The target was a bacterial DOPA 4,5-dioxygenase. Its binding site consisted mostly of loop: a stretch rich in histidine and valine, together with a partly helical patch near the end of the chain.

Target sequence: MAIPSDFHVHLYFDPQEVDLARTVAAEVAEQFGASVGHFHTVPVGPHPRGSVQLTVAPNRFGEAACWLPLNRRGLTVFAHPSTGNDRSDHTQHVIWFGPSEPLATAMFD

The starting design was a 77-residue minibinder: QRLSPAEIEALLRAKEAKVRRYGEKMGIAEEVEPTPERRAIIRRFLSLKINESEDEGYDYVEEQVEKDPALIYYLLV

All structures and binding changes described here came from computation, and none was observed in an experiment.

At the outset, the binder's fourth helix set Asp55, Tyr58, Glu62 and Val65 along the target loop from His38 to Val42. Its fifth helix continued along that loop with Ile72 and Leu75, while Leu76 met target Met107. From the first helix, Lys25 reached target Asp109. Every mutation below was made in the binder.

The first step, p.Asp55Ser, shortened a residue that lay against target His38 and hydrogen-bonded to it. Set against the starting design, the variant was predicted to bind far more weakly. It had no reliable bound arrangement from which to read contacts, but serine may have been too short to reach the histidine.

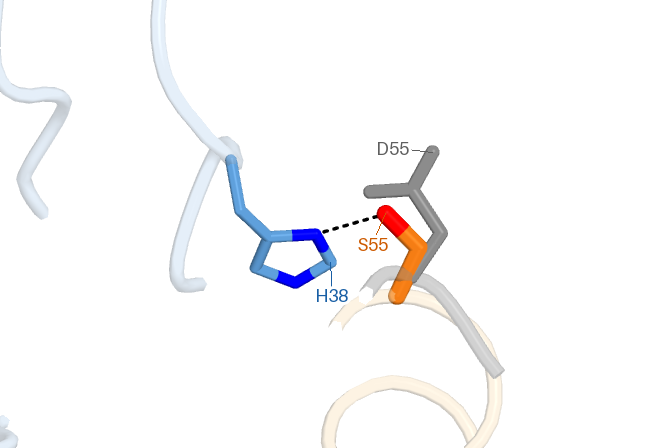
The p.Asp55Ser site beside target His38, with the old side chain in gray, the new one in orange and the target in blue. The close-ups each come from a single predicted structure, whose polar contacts are dashed; the text follows the consensus of the predictions, so the two can differ.

Next, p.Lys25His replaced the lysine that formed a salt bridge with target Asp109. The sequence containing it bound far more loosely in the prediction and was dropped. Its position on the target was uncertain. Histidine is shorter than lysine and mostly uncharged at neutral pH, so it probably could not sustain the bridge.

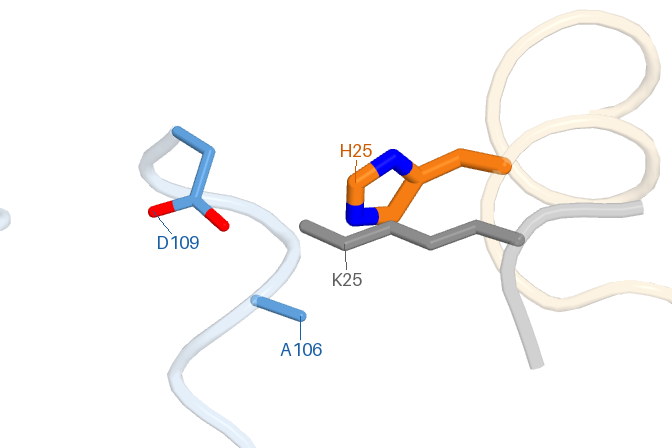
The p.Lys25His site with target Ala106 and Asp109.

The mutation p.Arg21Lys exchanged one positive residue for another at a first-helix position with no lasting target contact. This variant was expected to bind more tightly than the starting design, and it became the current lead. Lys21 also stayed clear of the target, but nearby Lys25 now nestled against its partner, target Asp109. The benefit may therefore have been indirect.

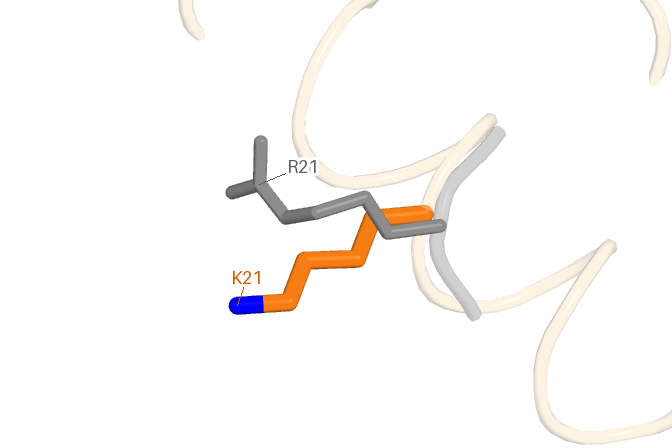
The p.Arg21Lys site, with no target residue near enough to draw.

In the fifth helix, p.Leu76Arg replaced the leucine that rested on target Met107. It yielded a binder predicted to grip more firmly than the current lead, and it was carried forward with Lys21. Arg76 hydrogen-bonded to the backbone of target Gly45 and His47 and lay against Gly45 and Ala104. Loops often leave backbone carbonyls exposed, and arginine's long reach and hydrogen-bond donors likely suited this one.

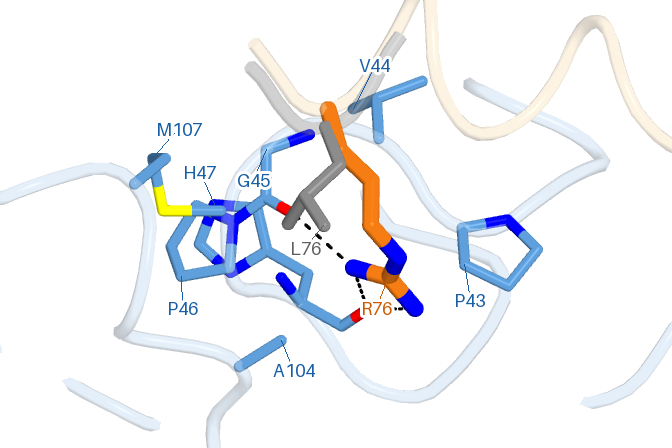
The p.Leu76Arg site with target Pro43 through His47, Ala104 and Met107.

With p.Asp55Asn, the aspartate touching and hydrogen-bonding to target His38 became its neutral amide. Variant and current lead were computed to bind about equally, and Asp55 stayed. Asn55 preserved both kinds of contact. Together with the serine result, this suggested that reach and hydrogen bonding mattered more here than negative charge.

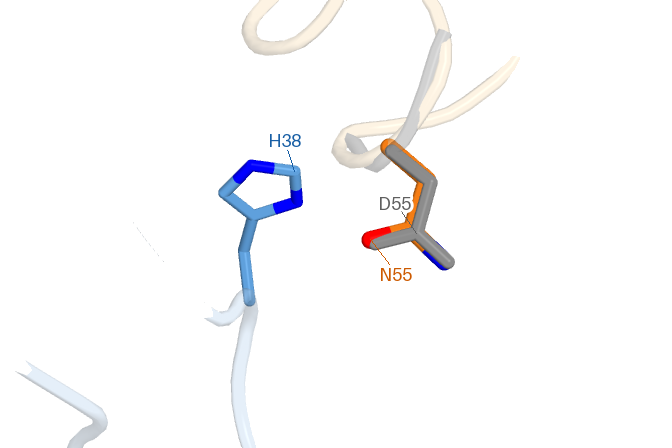
The p.Asp55Asn site with target His38.

The following step, p.Met26Lys, altered a first-helix methionine that only grazed target Ala106. The resulting sequence was modelled as binding far more loosely than the current lead. Lys26 found no stable partner, although binder Arg76 gained contacts with target Pro43, Val44 and the Pro46 backbone. These contacts did not explain the loss; perhaps a charge was poorly tolerated where a nonpolar side chain had been.

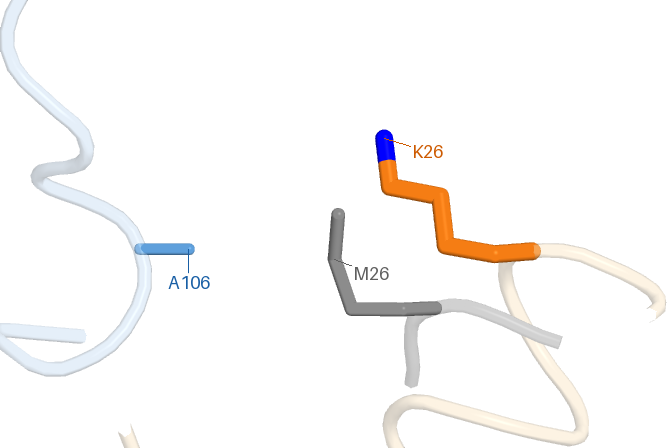
The p.Met26Lys site with target Ala106.

Then p.Ile72Phe put an aromatic ring in place of the isoleucine that leaned on target Val42. The variant was expected to bind far less tightly than the current lead. Phe72 touched target Pro43 instead, and binder Val65 also lost its hold on Val42. The larger ring probably disrupted a close nonpolar fit around that valine.

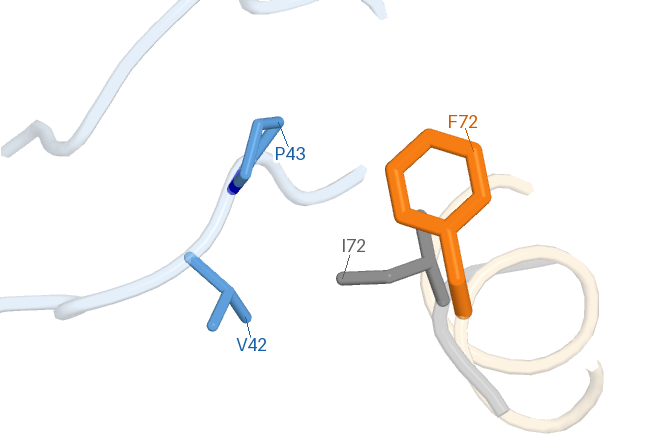
The p.Ile72Phe site with target Val42 and Pro43.

One step combined p.Tyr58Trp and p.Glu66Pro in the fourth helix. Tyr58 had lain against target His38 and His40, while Glu66 had no persistent contact. The pair yielded a binder with a firmer predicted grip, which became the current lead. Trp58 kept both histidines and reached target Val44, binder Asp59 gained a hydrogen bond to His38, and Pro66 stayed off the target. The broader ring offered a plausible explanation, but the effects of the two mutations could not be separated.

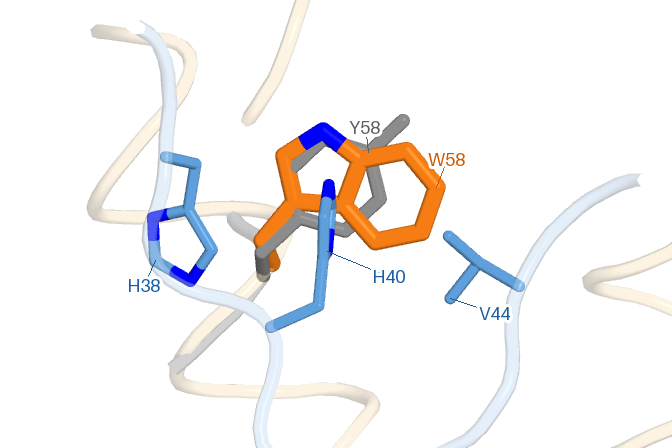
The p.Tyr58Trp site with target His38, His40 and Val44.

Back in the first helix, p.Arg20Glu reversed the charge of a residue with no regular target partner. Compared with the current lead, the variant was predicted to bind more weakly. Glu20 made no lasting contact either, yet the bond between binder Asp59 and target His38 disappeared. An indirect effect on the binder's shape or charge balance was possible, though the contacts revealed no mechanism.

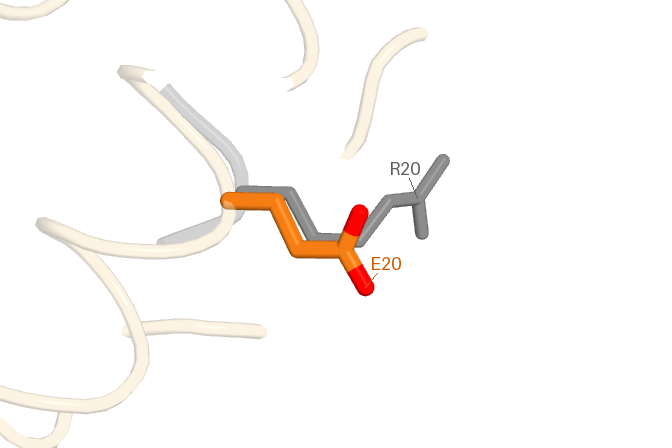
The p.Arg20Glu site, with no target residue close enough to show.

The mutations p.Trp58Thr and p.Val65Phe came together. Trp58 had covered target His38, His40 and Val44, and Val65 had touched target Val42. In the calculation, the sequence containing both bound far more loosely than the current lead, and no dependable complex emerged. Threonine may have covered too little of the loop, phenylalanine may have crowded Val42, or both.

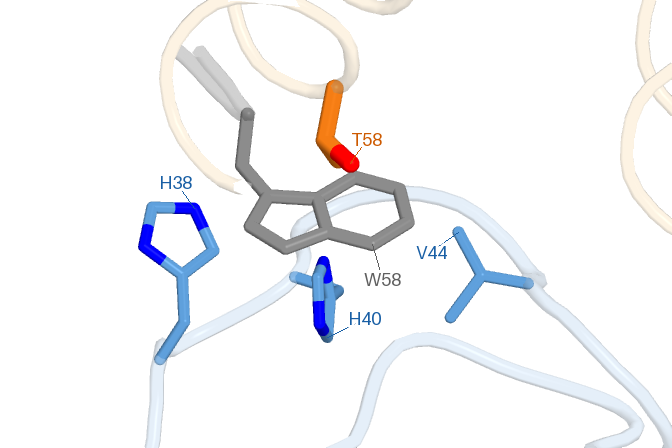
The p.Trp58Thr site with target His38, His40 and Val44.

Another step paired p.Lys25Met with p.Glu62Gly. Lys25 had bridged to target Asp109. Glu62 had hydrogen-bonded to target His40 and to the side chain and backbone of Thr41, while resting on His40 and Val42. The variant was expected to bind far less tightly than the current lead, and it could not be placed with confidence. Neither new side chain could supply those polar bonds, and glycine tends to loosen helices, so either mutation could have been responsible.

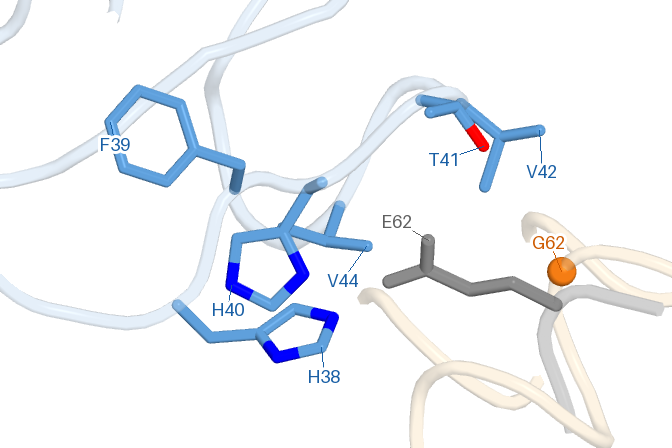
The p.Glu62Gly site with target His38 through Val42, and Val44.

With p.Asp55Glu, the acid that touched and hydrogen-bonded to target His38 grew by one carbon. This yielded a binder computed to grip less firmly than the current lead. Glu55 kept the hydrogen bond but lost the close packing. Binder Asp59 also let go of His38, and Arg76 lost a contact it had by then made with target Met107. As asparagine had been tolerated and serine had not, the position seemed to favor aspartate's length.

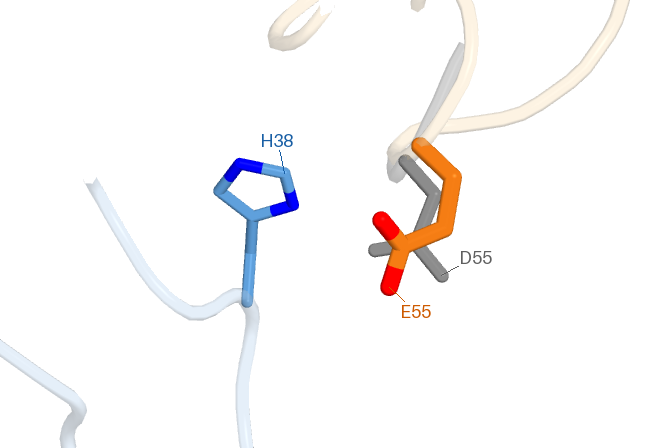
The p.Asp55Glu site with target His38.

Next came p.Trp58Arg with p.Arg76Thr, replacing the ring over target His38, His40 and Val44 and the arginine bonded to the backbone of target Gly45 and His47. Against the current lead, predicted binding was far weaker, and no trustworthy placement was found. Threonine probably lacked the reach to make those bonds, and arginine may have substituted poorly for a broad ring, but their shares were unknown.

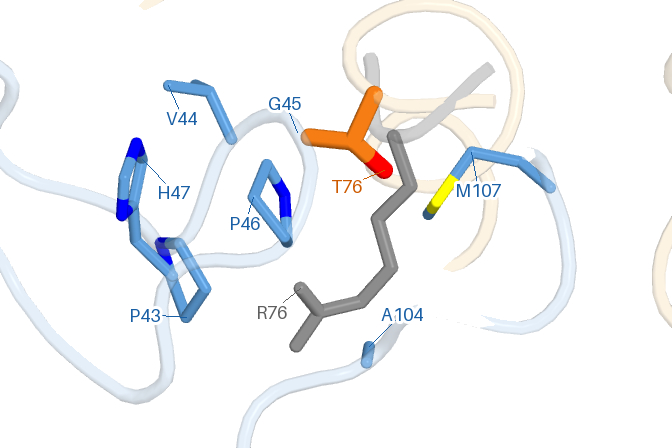
The p.Arg76Thr site, overlaid on the earlier design's pose, with target Pro43 through His47, Ala104 and Met107.

The mutation p.Leu75Ile changed a residue whose side chain touched target Val44 and whose backbone hydrogen-bonded to that of target Gly45. The sequence carrying it was predicted to bind far more loosely than the current lead. Ile75 still touched Val44, but the backbone bond passed to binder Arg76, which traded target Ala104 and Met107 for Pro43 and Val44. Binder Asp59 lost target His38 as well. Isoleucine branches closer to the backbone than leucine, which may have shifted how the helix end met the loop.

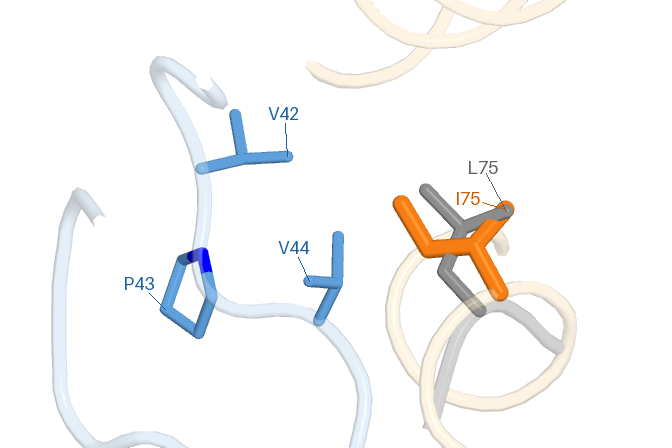
The p.Leu75Ile site with target Val42, Pro43 and Val44.

The pair p.Trp58Ser and p.Arg76Leu removed the ring on target His38, His40 and Val44, and restored leucine where arginine had spanned target Gly45, His47, Ala104 and Met107. The variant was expected to bind far less tightly than the current lead. Its bound geometry remained unresolved. Losing aromatic coverage and losing arginine's hydrogen bonds could each have contributed.

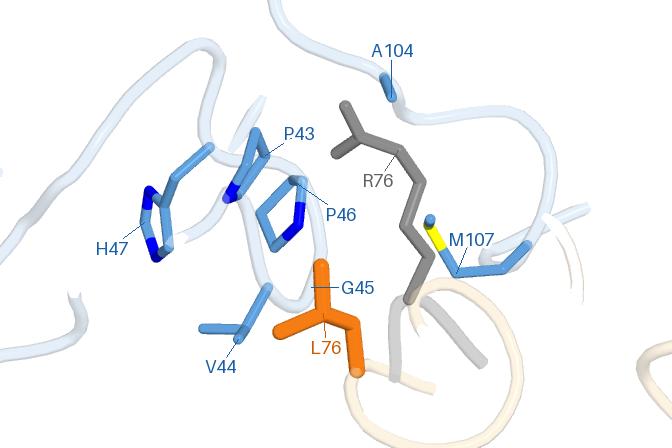
The p.Arg76Leu site, overlaid on the earlier design's pose, with target Pro43 through His47, Ala104 and Met107.

In the fourth helix, p.Asp59Ile and p.Glu62Ser replaced acids that hydrogen-bonded to the target, Asp59 to His38 and Glu62 to His40 and Thr41. They yielded a binder modelled as gripping far less firmly than the current lead, with no convincing bound structure. Isoleucine's side chain cannot hydrogen-bond and serine's was probably too short, although neither mutation was tested alone.

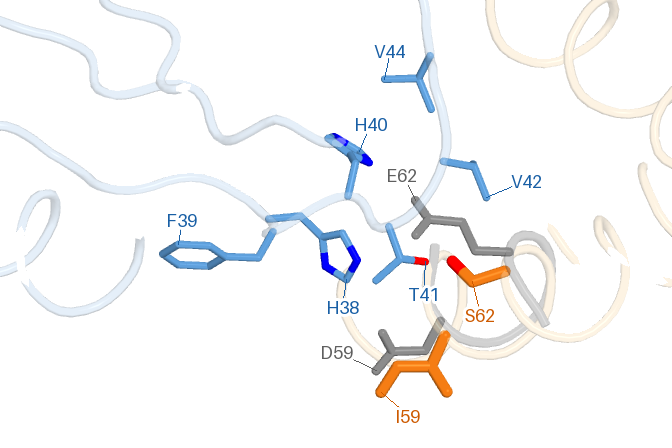
The p.Glu62Ser and p.Asp59Ile sites, overlaid on the earlier design's pose, with target His38 through Val42, and Val44.

Then p.Trp58Tyr and p.Arg76Leu restored the starting residues at the positions covering target His38, His40 and Val44 and bonding to target Gly45 and His47. Relative to the current lead, the variant was predicted to bind more weakly. Tyr58 kept His38 and His40 but missed Val44, while Leu76 touched target Gly45 and Met107 without the hydrogen bonds. The loss was smaller than with Ser58 and Leu76. As those variants differed only at position 58, the comparison supported the value of an aromatic ring there.

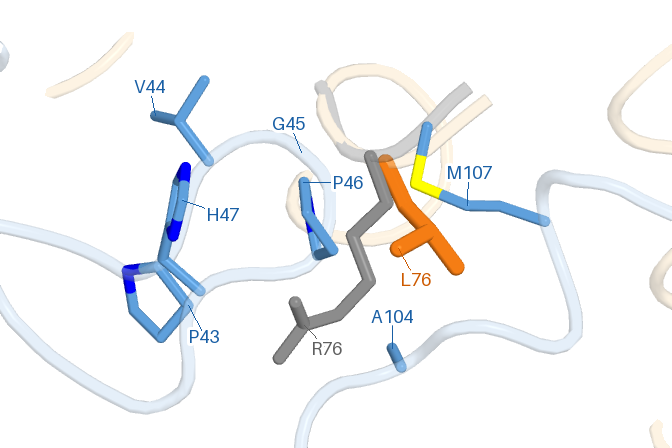
The p.Arg76Leu site with target Pro43 through His47, Ala104 and Met107.

The mutations p.Glu62Tyr and p.Val65Ile enlarged two residues that touched target Val42, the glutamate also bonding to target His40 and Thr41. The sequence containing them was computed to bind far more loosely than the current lead. No reliable contacts could be assigned. Tyrosine likely could not reproduce the carboxylate's bonds, though crowding by isoleucine could not be excluded.

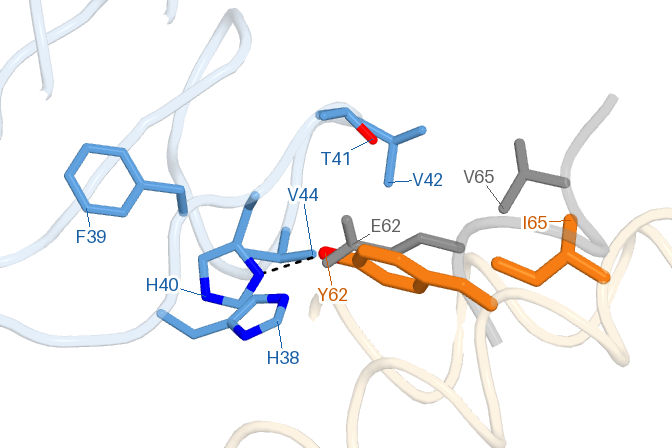
The p.Glu62Tyr and p.Val65Ile sites with target His38 through Val42, and Val44.

The best design overall carried p.Arg21Lys, p.Tyr58Trp, p.Glu66Pro and p.Leu76Arg. It was predicted to bind far more tightly than the starting design, and its interface was modelled with confidence.

Final sequence: QRLSPAEIEALLRAKEAKVRKYGEKMGIAEEVEPTPERRAIIRRFLSLKINESEDEGWDYVEEQVPKDPALIYYLRV

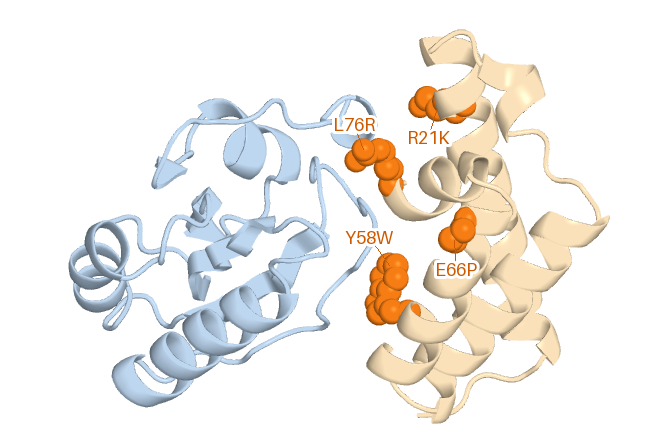
The whole final complex, with the target in pale blue, the binder in pale orange and the side chains that differ from the start as orange spheres.

The predictions favored a binder that followed the target loop from His38 to His47 with closely sized side chains. Around target His38 and His40, that meant aspartate or asparagine at binder position 55 and an aromatic ring at 58, where tryptophan also reached Val44. Binder Asp59 and Glu62 supplied hydrogen bonds to target His38, His40 and Thr41, although both were only ever changed as part of a pair. Farther along, the favored design placed aliphatic Val65 and Ile72 on target Val42, Leu75 on Val44, and Arg76 against the backbone of Gly45 and His47. A long, positive side chain, Lys25, paired with target Asp109.

The predictions disfavored a shorter or longer side chain at binder position 55, histidine at 25, phenylalanine at 72 and isoleucine at 75, along with every combination that removed Glu62 or the ring at 58. They also argued for care with charge in the first helix, where Glu20 and Lys26 each weakened computed binding without making any lasting contact with the target.